# Side-chain replacements in a minibinder against a UspA domain-containing protein

The target was a UspA domain-containing protein from Bacillota.

Target sequence: MLKLLVPIDGSERSKQSIDWIKGRYKPEEVSVTLLMVREDWDNIRCKEQYAAAKEEVLPLLQQSADTLSGFSVVTEVRFGRAGEEILRFAEEKEIDTIVMTKSTKSGWIQMIGSVATQVVKYAKCVVVIVPEQPTKQTGN

Starting binder sequence: PPPLDEQLNQVYDRGLGAVLLEKAEGNVAVISDPAMARMGLDKDDAADRQRMLEIAAAILKVQ

Backbone model:
């Protein structure tokens, strides 16, 4: 059983990674962790503030988890710099494959982002990069 | 903008530290130098490079 990690940033890009998994794997082949990293941790000083910050994003994570109906799915929230926390989580939980989109801030210009760049350079597991939009079909 | 595989090659200074496999849909599997080391694969060995391609193909569910 492969352990897949999908970073979630609340955008439609996370849906493309989830759709890629659903299109290629049967539920019994994989376990999926949906990880959101909150980078606004500087303003969080106590257990109550951490719990509130986590609770803010749980509906979004659950919405994403619901699109993986039938799969073994776990949701996780971490605090820190996105690339560092993704890499730390992947090593800590012995993730077999990280599935990410290459996502960019500049609309649909297809540049790999800084988080994906850090992850592909330093991950000790396979990283799959899924495009934000399908490339053109072959044979048509 | 450069294709995804060219962008990823710019991340890696020394070539085969990453296995890039592009399908008709543009999906790419990357195996970094640290990941190769953990897999016990030598990027300078031809059989190990072929094994990287087989691992990437299996993950991407390609032939």

Every structure and binding outcome described here was predicted by computation, and none was measured.

## 1. K61H

The K61H variant was predicted to lose binding strength against its parent, the starting design. The binder's K61 had rested against target R24 and Y25 and formed a salt bridge with target E29. Histidine is shorter and mostly uncharged, so it probably could not maintain that bridge. No reliable pose emerged, and the parent was kept.

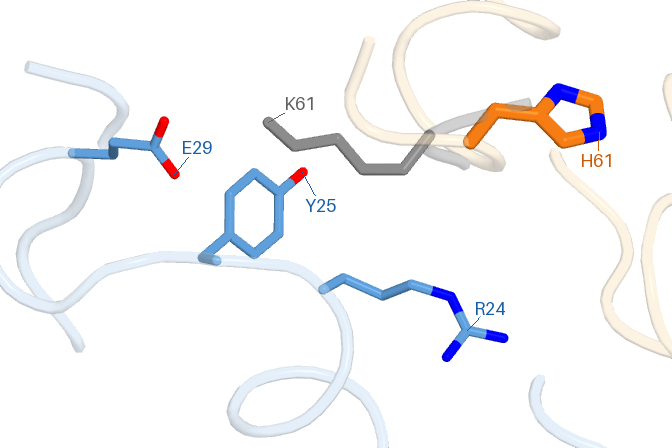
K61H beside target R24, Y25 and E29, with the old side chain in gray, the new one in orange and target residues in blue. Dashes in these pictures mark polar contacts in a single prediction; the description keeps to bonds found in a majority of the models.

## 2. S32L and K61D

Together, S32L and K61D seemed to hurt predicted binding badly. The binder's S32 had hydrogen-bonded to the backbone of target A123, which a leucine side chain cannot do, and aspartate at 61 would bring a negative charge toward target E29. Either could explain why the complex could not be modelled with confidence. Both were discarded.

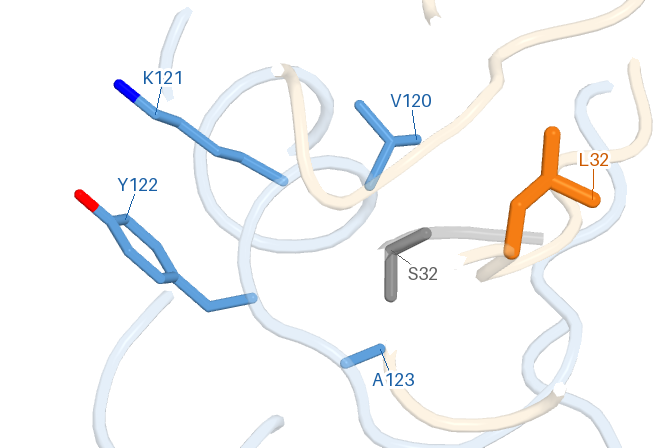
S32L near target V120, K121, Y122 and A123, with the variant laid onto the parent's pose.

## 3. V28E

After V28E, the binder was predicted to hold the target far more loosely than the parent did. The binder's V28 had paired its strand with target I129 through backbone hydrogen bonding. Glutamate has the same backbone groups, but it favors strands less and is costly to bury, which may have upset the pairing. The pose became uncertain, and valine stayed.

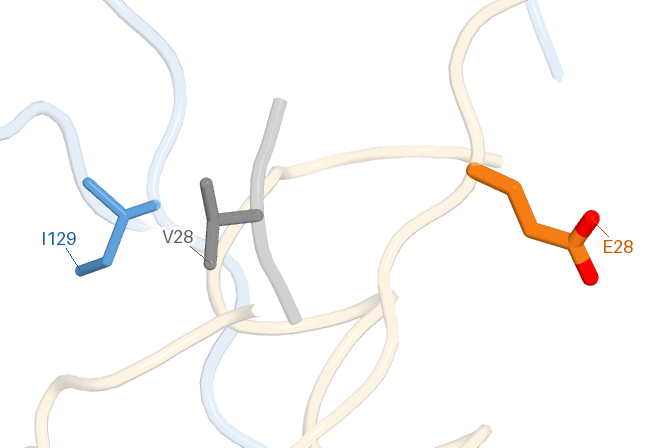
V28E near target I129, with the variant superimposed on the parent's pose.

## 4. L4F

The modelled interaction of the L4F variant was weaker than the parent's. In a binder loop, L4 had nestled against target K102 and I129. Phenylalanine is also hydrophobic, but its larger, rigid ring may have fitted poorly there. With no trustworthy pose, this remained a guess, and the replacement was dropped.

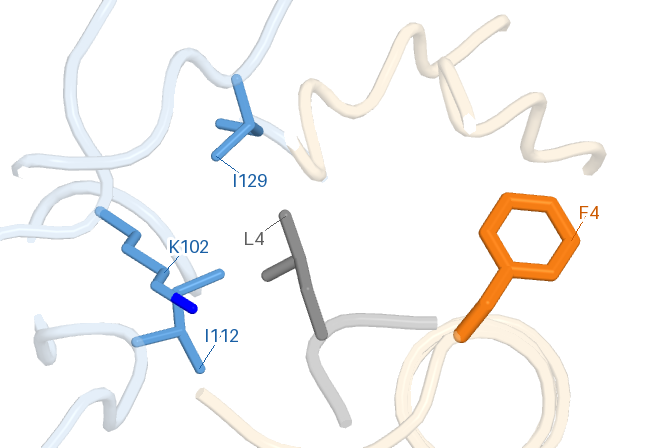
L4F near target K102, I112 and I129, shown on the parent's pose.

## 5. I59H

I59H seemed not to matter for predicted binding. In the binder's second helix, I59 had touched target V126 and made a backbone hydrogen bond to target Y25. Histidine kept the V126 contact and gave up the Y25 bond, but it leaned on target T97 and hydrogen-bonded to it. The exchange was apparently even, and the parent stayed.

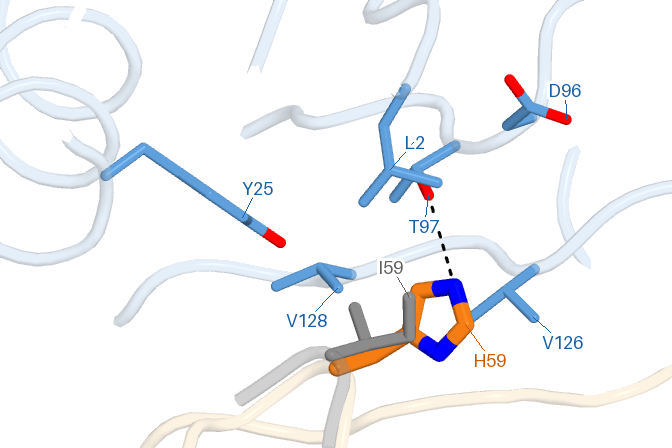
I59H among target L2, Y25, D96, T97, V126 and V128.

## 6. A58G

After A58G, the binder was expected to hold on about as tightly as the parent. The binder's A58 had only grazed target Y25, whereas the backbones of G58 and I59 hydrogen-bonded to target R24. In return, the binder lost its E25 salt bridge to target R24, its I59 bond to target Y25 and its L60 contact with target W20, while K61 came close to the like charge of R24. Gains and losses seemed to cancel, and glycine was not adopted.

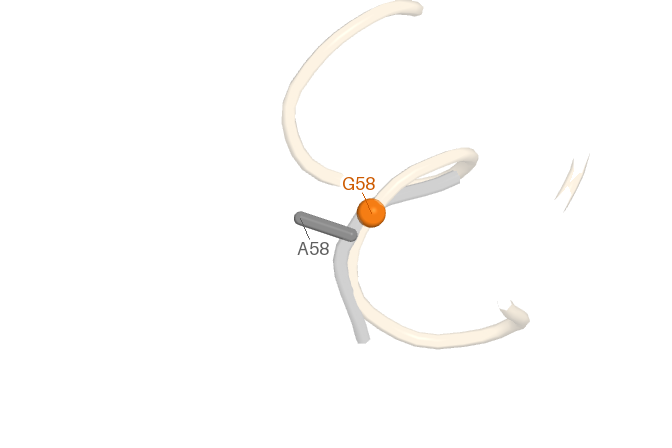
A58G, with no target residue close enough to be drawn.

## 7. A29Y

The A29Y variant lost a great deal of predicted strength against the parent. The binder's A29, in the pairing strand, had lightly brushed target V126, V127 and V128. Light contact need not mean spare room: a tyrosine ring probably crowded the paired strands. No dependable pose was found, and alanine remained.

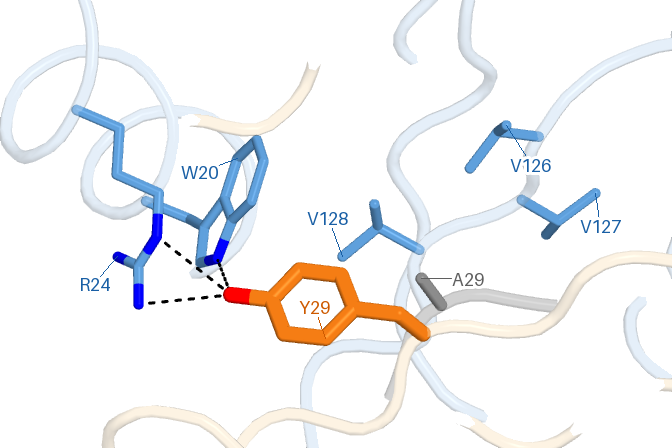
A29Y near target W20, R24, V126, V127 and V128.

## 8. I31R and A35N

The pair I31R and A35N seemed to damage predicted binding severely. The binder's I31 had lain against target V126, and its A35 against target K124 and C125. Both replacements put larger, polar groups into close nonpolar contacts, so the blame could not be assigned to either. The pose was unresolved, and neither was kept.

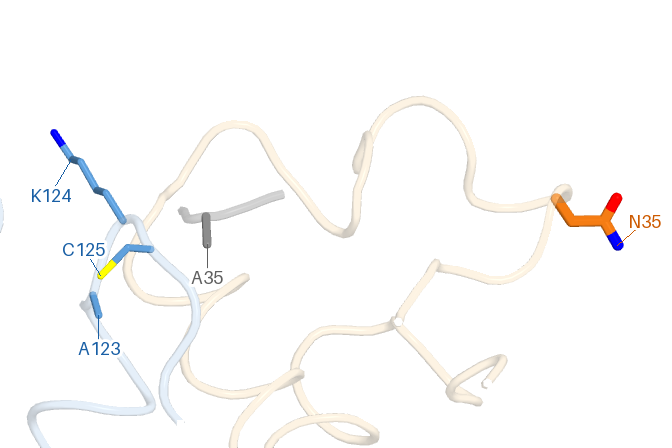
A35N near target A123, K124 and C125, with the variant overlaid on the parent's pose.

## 9. L4F and K61V

With L4F and K61V, the binder was predicted to hold on more loosely than the parent. Valine at binder position 61 could not form lysine's salt bridge with target E29. However, L4F had already been unfavorable alone, so the cost of valine was unclear. This variant had no convincing pose and was set aside.

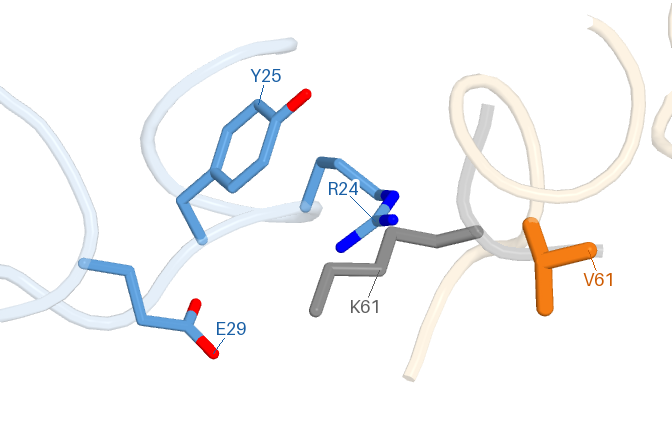
K61V beside target R24, Y25 and E29.

## 10. A35D

The computed interaction of the A35D variant was much weaker than the parent's. An acid near target K124 might look attractive, but the binder's A35 had sat directly against that residue and C125. A spot suited to a methyl group probably could not take a larger, charged one. The binder could not be placed reliably, and A35 stayed.

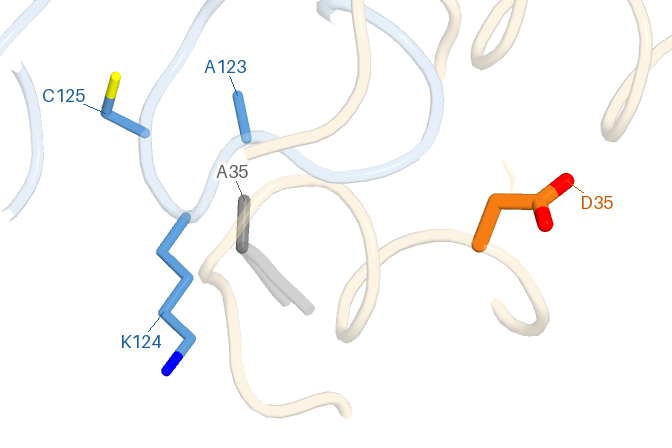
A35D near target A123, K124 and C125, shown on the parent's pose.

## 11. Y12F

Y12F seemed to help predicted binding greatly. The binder's F12 lay against target V120 and K121, just as tyrosine had. Elsewhere, binder S32 gained a hydrogen bond to the backbone of target V120, P34 met target K124, and A35 formed a backbone hydrogen bond with target A123. Removing the hydroxyl may have let this region settle more closely. The variant became the parent.

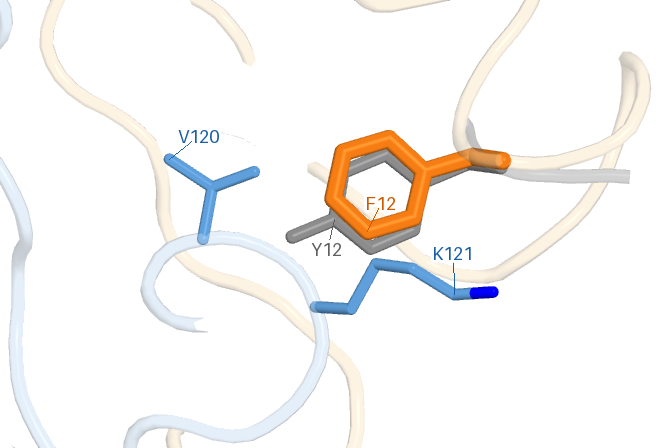
Y12F beside target V120 and K121.

## 12. V28T

After V28T, the modelled hold on the target was far looser than the parent's. Threonine has nearly valine's shape and suits strands, yet the binder's pairing with target I129 could no longer be modelled with confidence. Taken with V28E, this suggested that position 28 needed a nonpolar side chain, even though its main contact was through the backbone. Valine was retained.

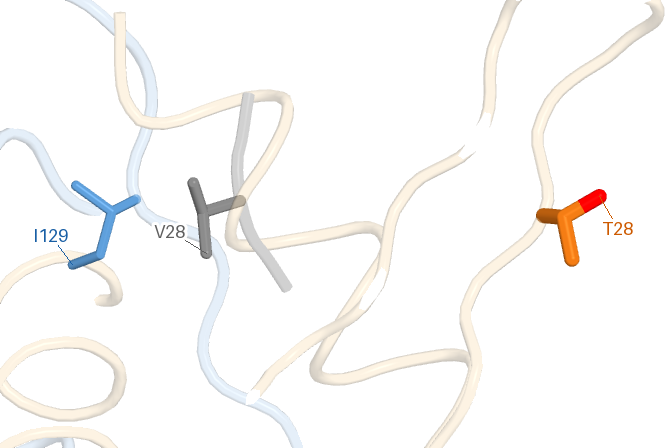
V28T near target I129, with the variant laid onto the parent's pose.

## 13. D5S and K23D

The variant with D5S and K23D gained a great deal of predicted strength over the parent. Binder position 5 had no lasting target contact before or after. K23 had none either, but D23 formed a salt bridge with target R24. The binder's N-terminal loop also shifted: L4 reached target P131, and Q7 traded target Q110 and M111 for a hydrogen bond to K102 and packing against I112.

The salt bridge was a plausible cause, although this variant could not separate the two replacements. Both were carried forward.

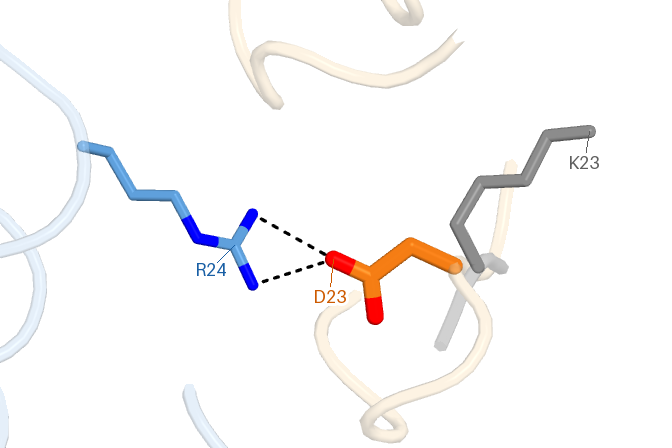
K23D beside target R24.

## 14. I59R

I59R seemed to make little difference to predicted binding. Arginine preserved the binder's contacts with target V126 and Y25, reached target L2, and hydrogen-bonded to target T97 and the backbone of D96. Binder N27 also bonded to target W20. As with histidine, new polar contacts brought no net benefit, perhaps because they only replaced bonds to water. The parent was unchanged.

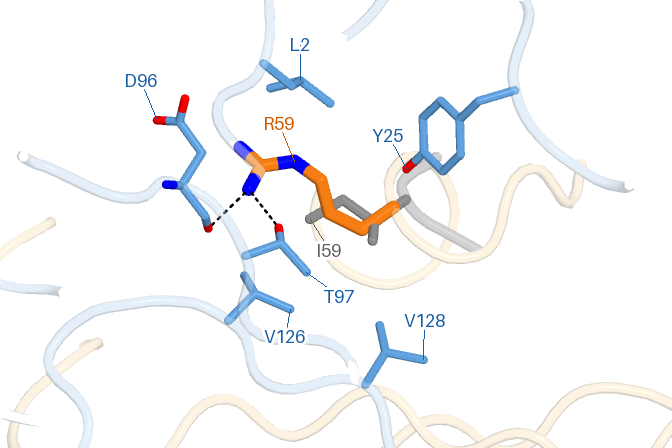
I59R among target L2, Y25, D96, T97, V126 and V128.

## 15. D23I

After D23I, the binder was expected to hold on far more loosely than the parent. Isoleucine merely skimmed target R24, where aspartate had made a salt bridge, and the binder's Q7 returned to target Q110 and M111. Because S5 was still present, this supported the inference that the acid at 23 had driven the earlier gain. D23 stayed.

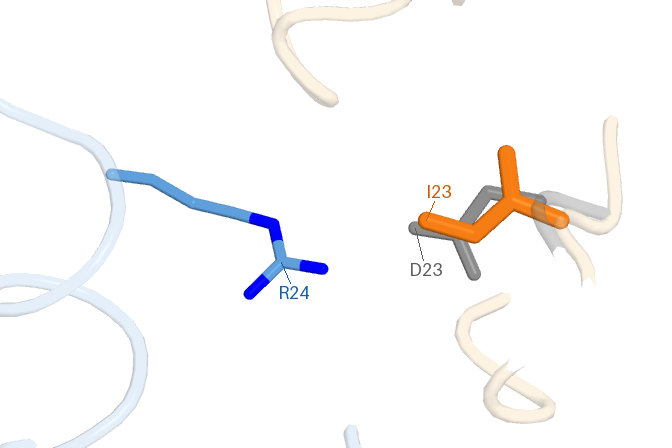
D23I beside target R24.

## 16. G15D

The G15D variant gained predicted strength over the parent. The binder's G15 had made no steady contact, and D15 only just reached target K121, so its direct contact explained little. Binder L16 now settled against target V120 and K121, and N27 hydrogen-bonded to target W20, while L4 left target I129 and P131 and Q7 lost its bond to target K102. Replacing a flexible glycine may have favored a different loop arrangement. This variant became the parent.

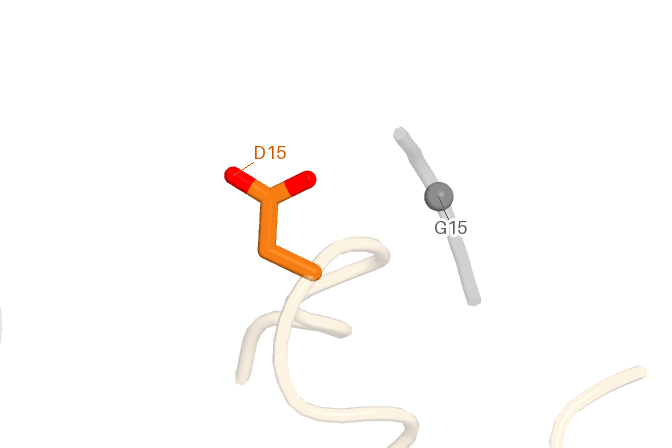
G15D with the old binder laid onto the new pose, and no target residue close enough to be drawn.

## 17. D13W and I59V

D13W and I59V together seemed to hurt predicted binding. The binder's W13 met target W108, where aspartate had made no steady contact, and V59 kept isoleucine's contacts with target Y25 and V126. However, binder L16 lost touch with target K121. The bulky tryptophan may have disturbed that loop, but neither replacement was tested alone. Both were dropped.

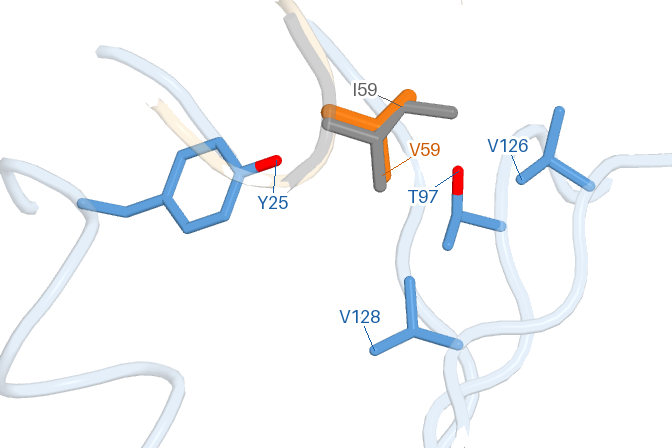
I59V near target Y25, T97, V126 and V128.

## 18. V11M and D15G

With V11M and D15G, the binder's computed hold was looser than the parent's. Binder V11 no longer had a steady contact in the parent, whereas M11 lay against target T117, V120 and K121 and made a backbone hydrogen bond to K121. Binder F12 and L4 regained contacts too, but L16 left target V120, N27 lost its bond to target W20, and V30 lost its packing against target V127. Restoring glycine may have undone its replacement's benefit, though methionine's share was unknown. The parent was kept.

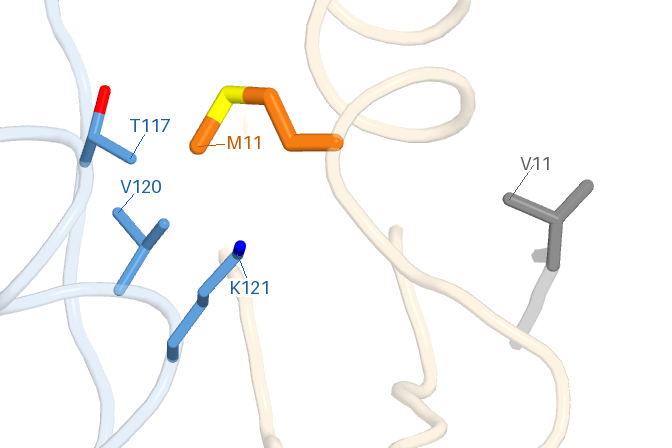
V11M near target T117, V120 and K121, with the old binder laid onto the new pose.

## The final design

The best design came from variant 16 and carried D5S, Y12F, G15D and K23D. It was predicted to bind far better than the starting design, with a confidently modelled interface.

Final binder sequence: PPPLSEQLNQVFDRDLGAVLLEDAEGNVAVISDPAMARMGLDKDDAADRQRMLEIAAAILKVQ

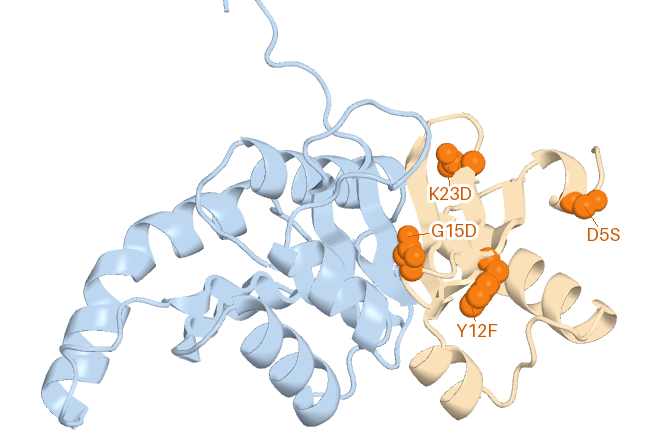
The whole final complex, with the target in pale blue, the binder in pale orange and the side chains that differ from the start as orange spheres.

## What this target wants from a binder

The predictions favored a binder strand paired with the target's, through backbone bonds from binder V28 to target I129 and from binder V30 to target V127. Nonpolar valine suited position 28, and small alanine suited 29 and 35. Binder S32, bonded to the backbone of target A123, and I31 were changed only in unfavorable pairs, so their individual importance remained uncertain.

Around this strand, the models favored complementary charges: an acid at binder position 23 for target R24, and lysine at 61 for target E29. In the final model, binder E25 also paired with target R24, and binder R38 with target E91. Hydrophobic contacts came from binder L16 on target V120 and K121, L20 on target W108, and L60 on target W20 and V128. Phenylalanine was preferred to tyrosine at 12 and aspartate to glycine at 15, both perhaps through their effects on other residues. Positions 58 and 59 tolerated change without gain.

The predictions argued against polar side chains at binder position 28, a bulky ring at 4 or 29, an acid at 35, and giving up the charges at 23 or 61. Added contacts alone were a poor guide, since several variants made new ones with no improvement in predicted binding.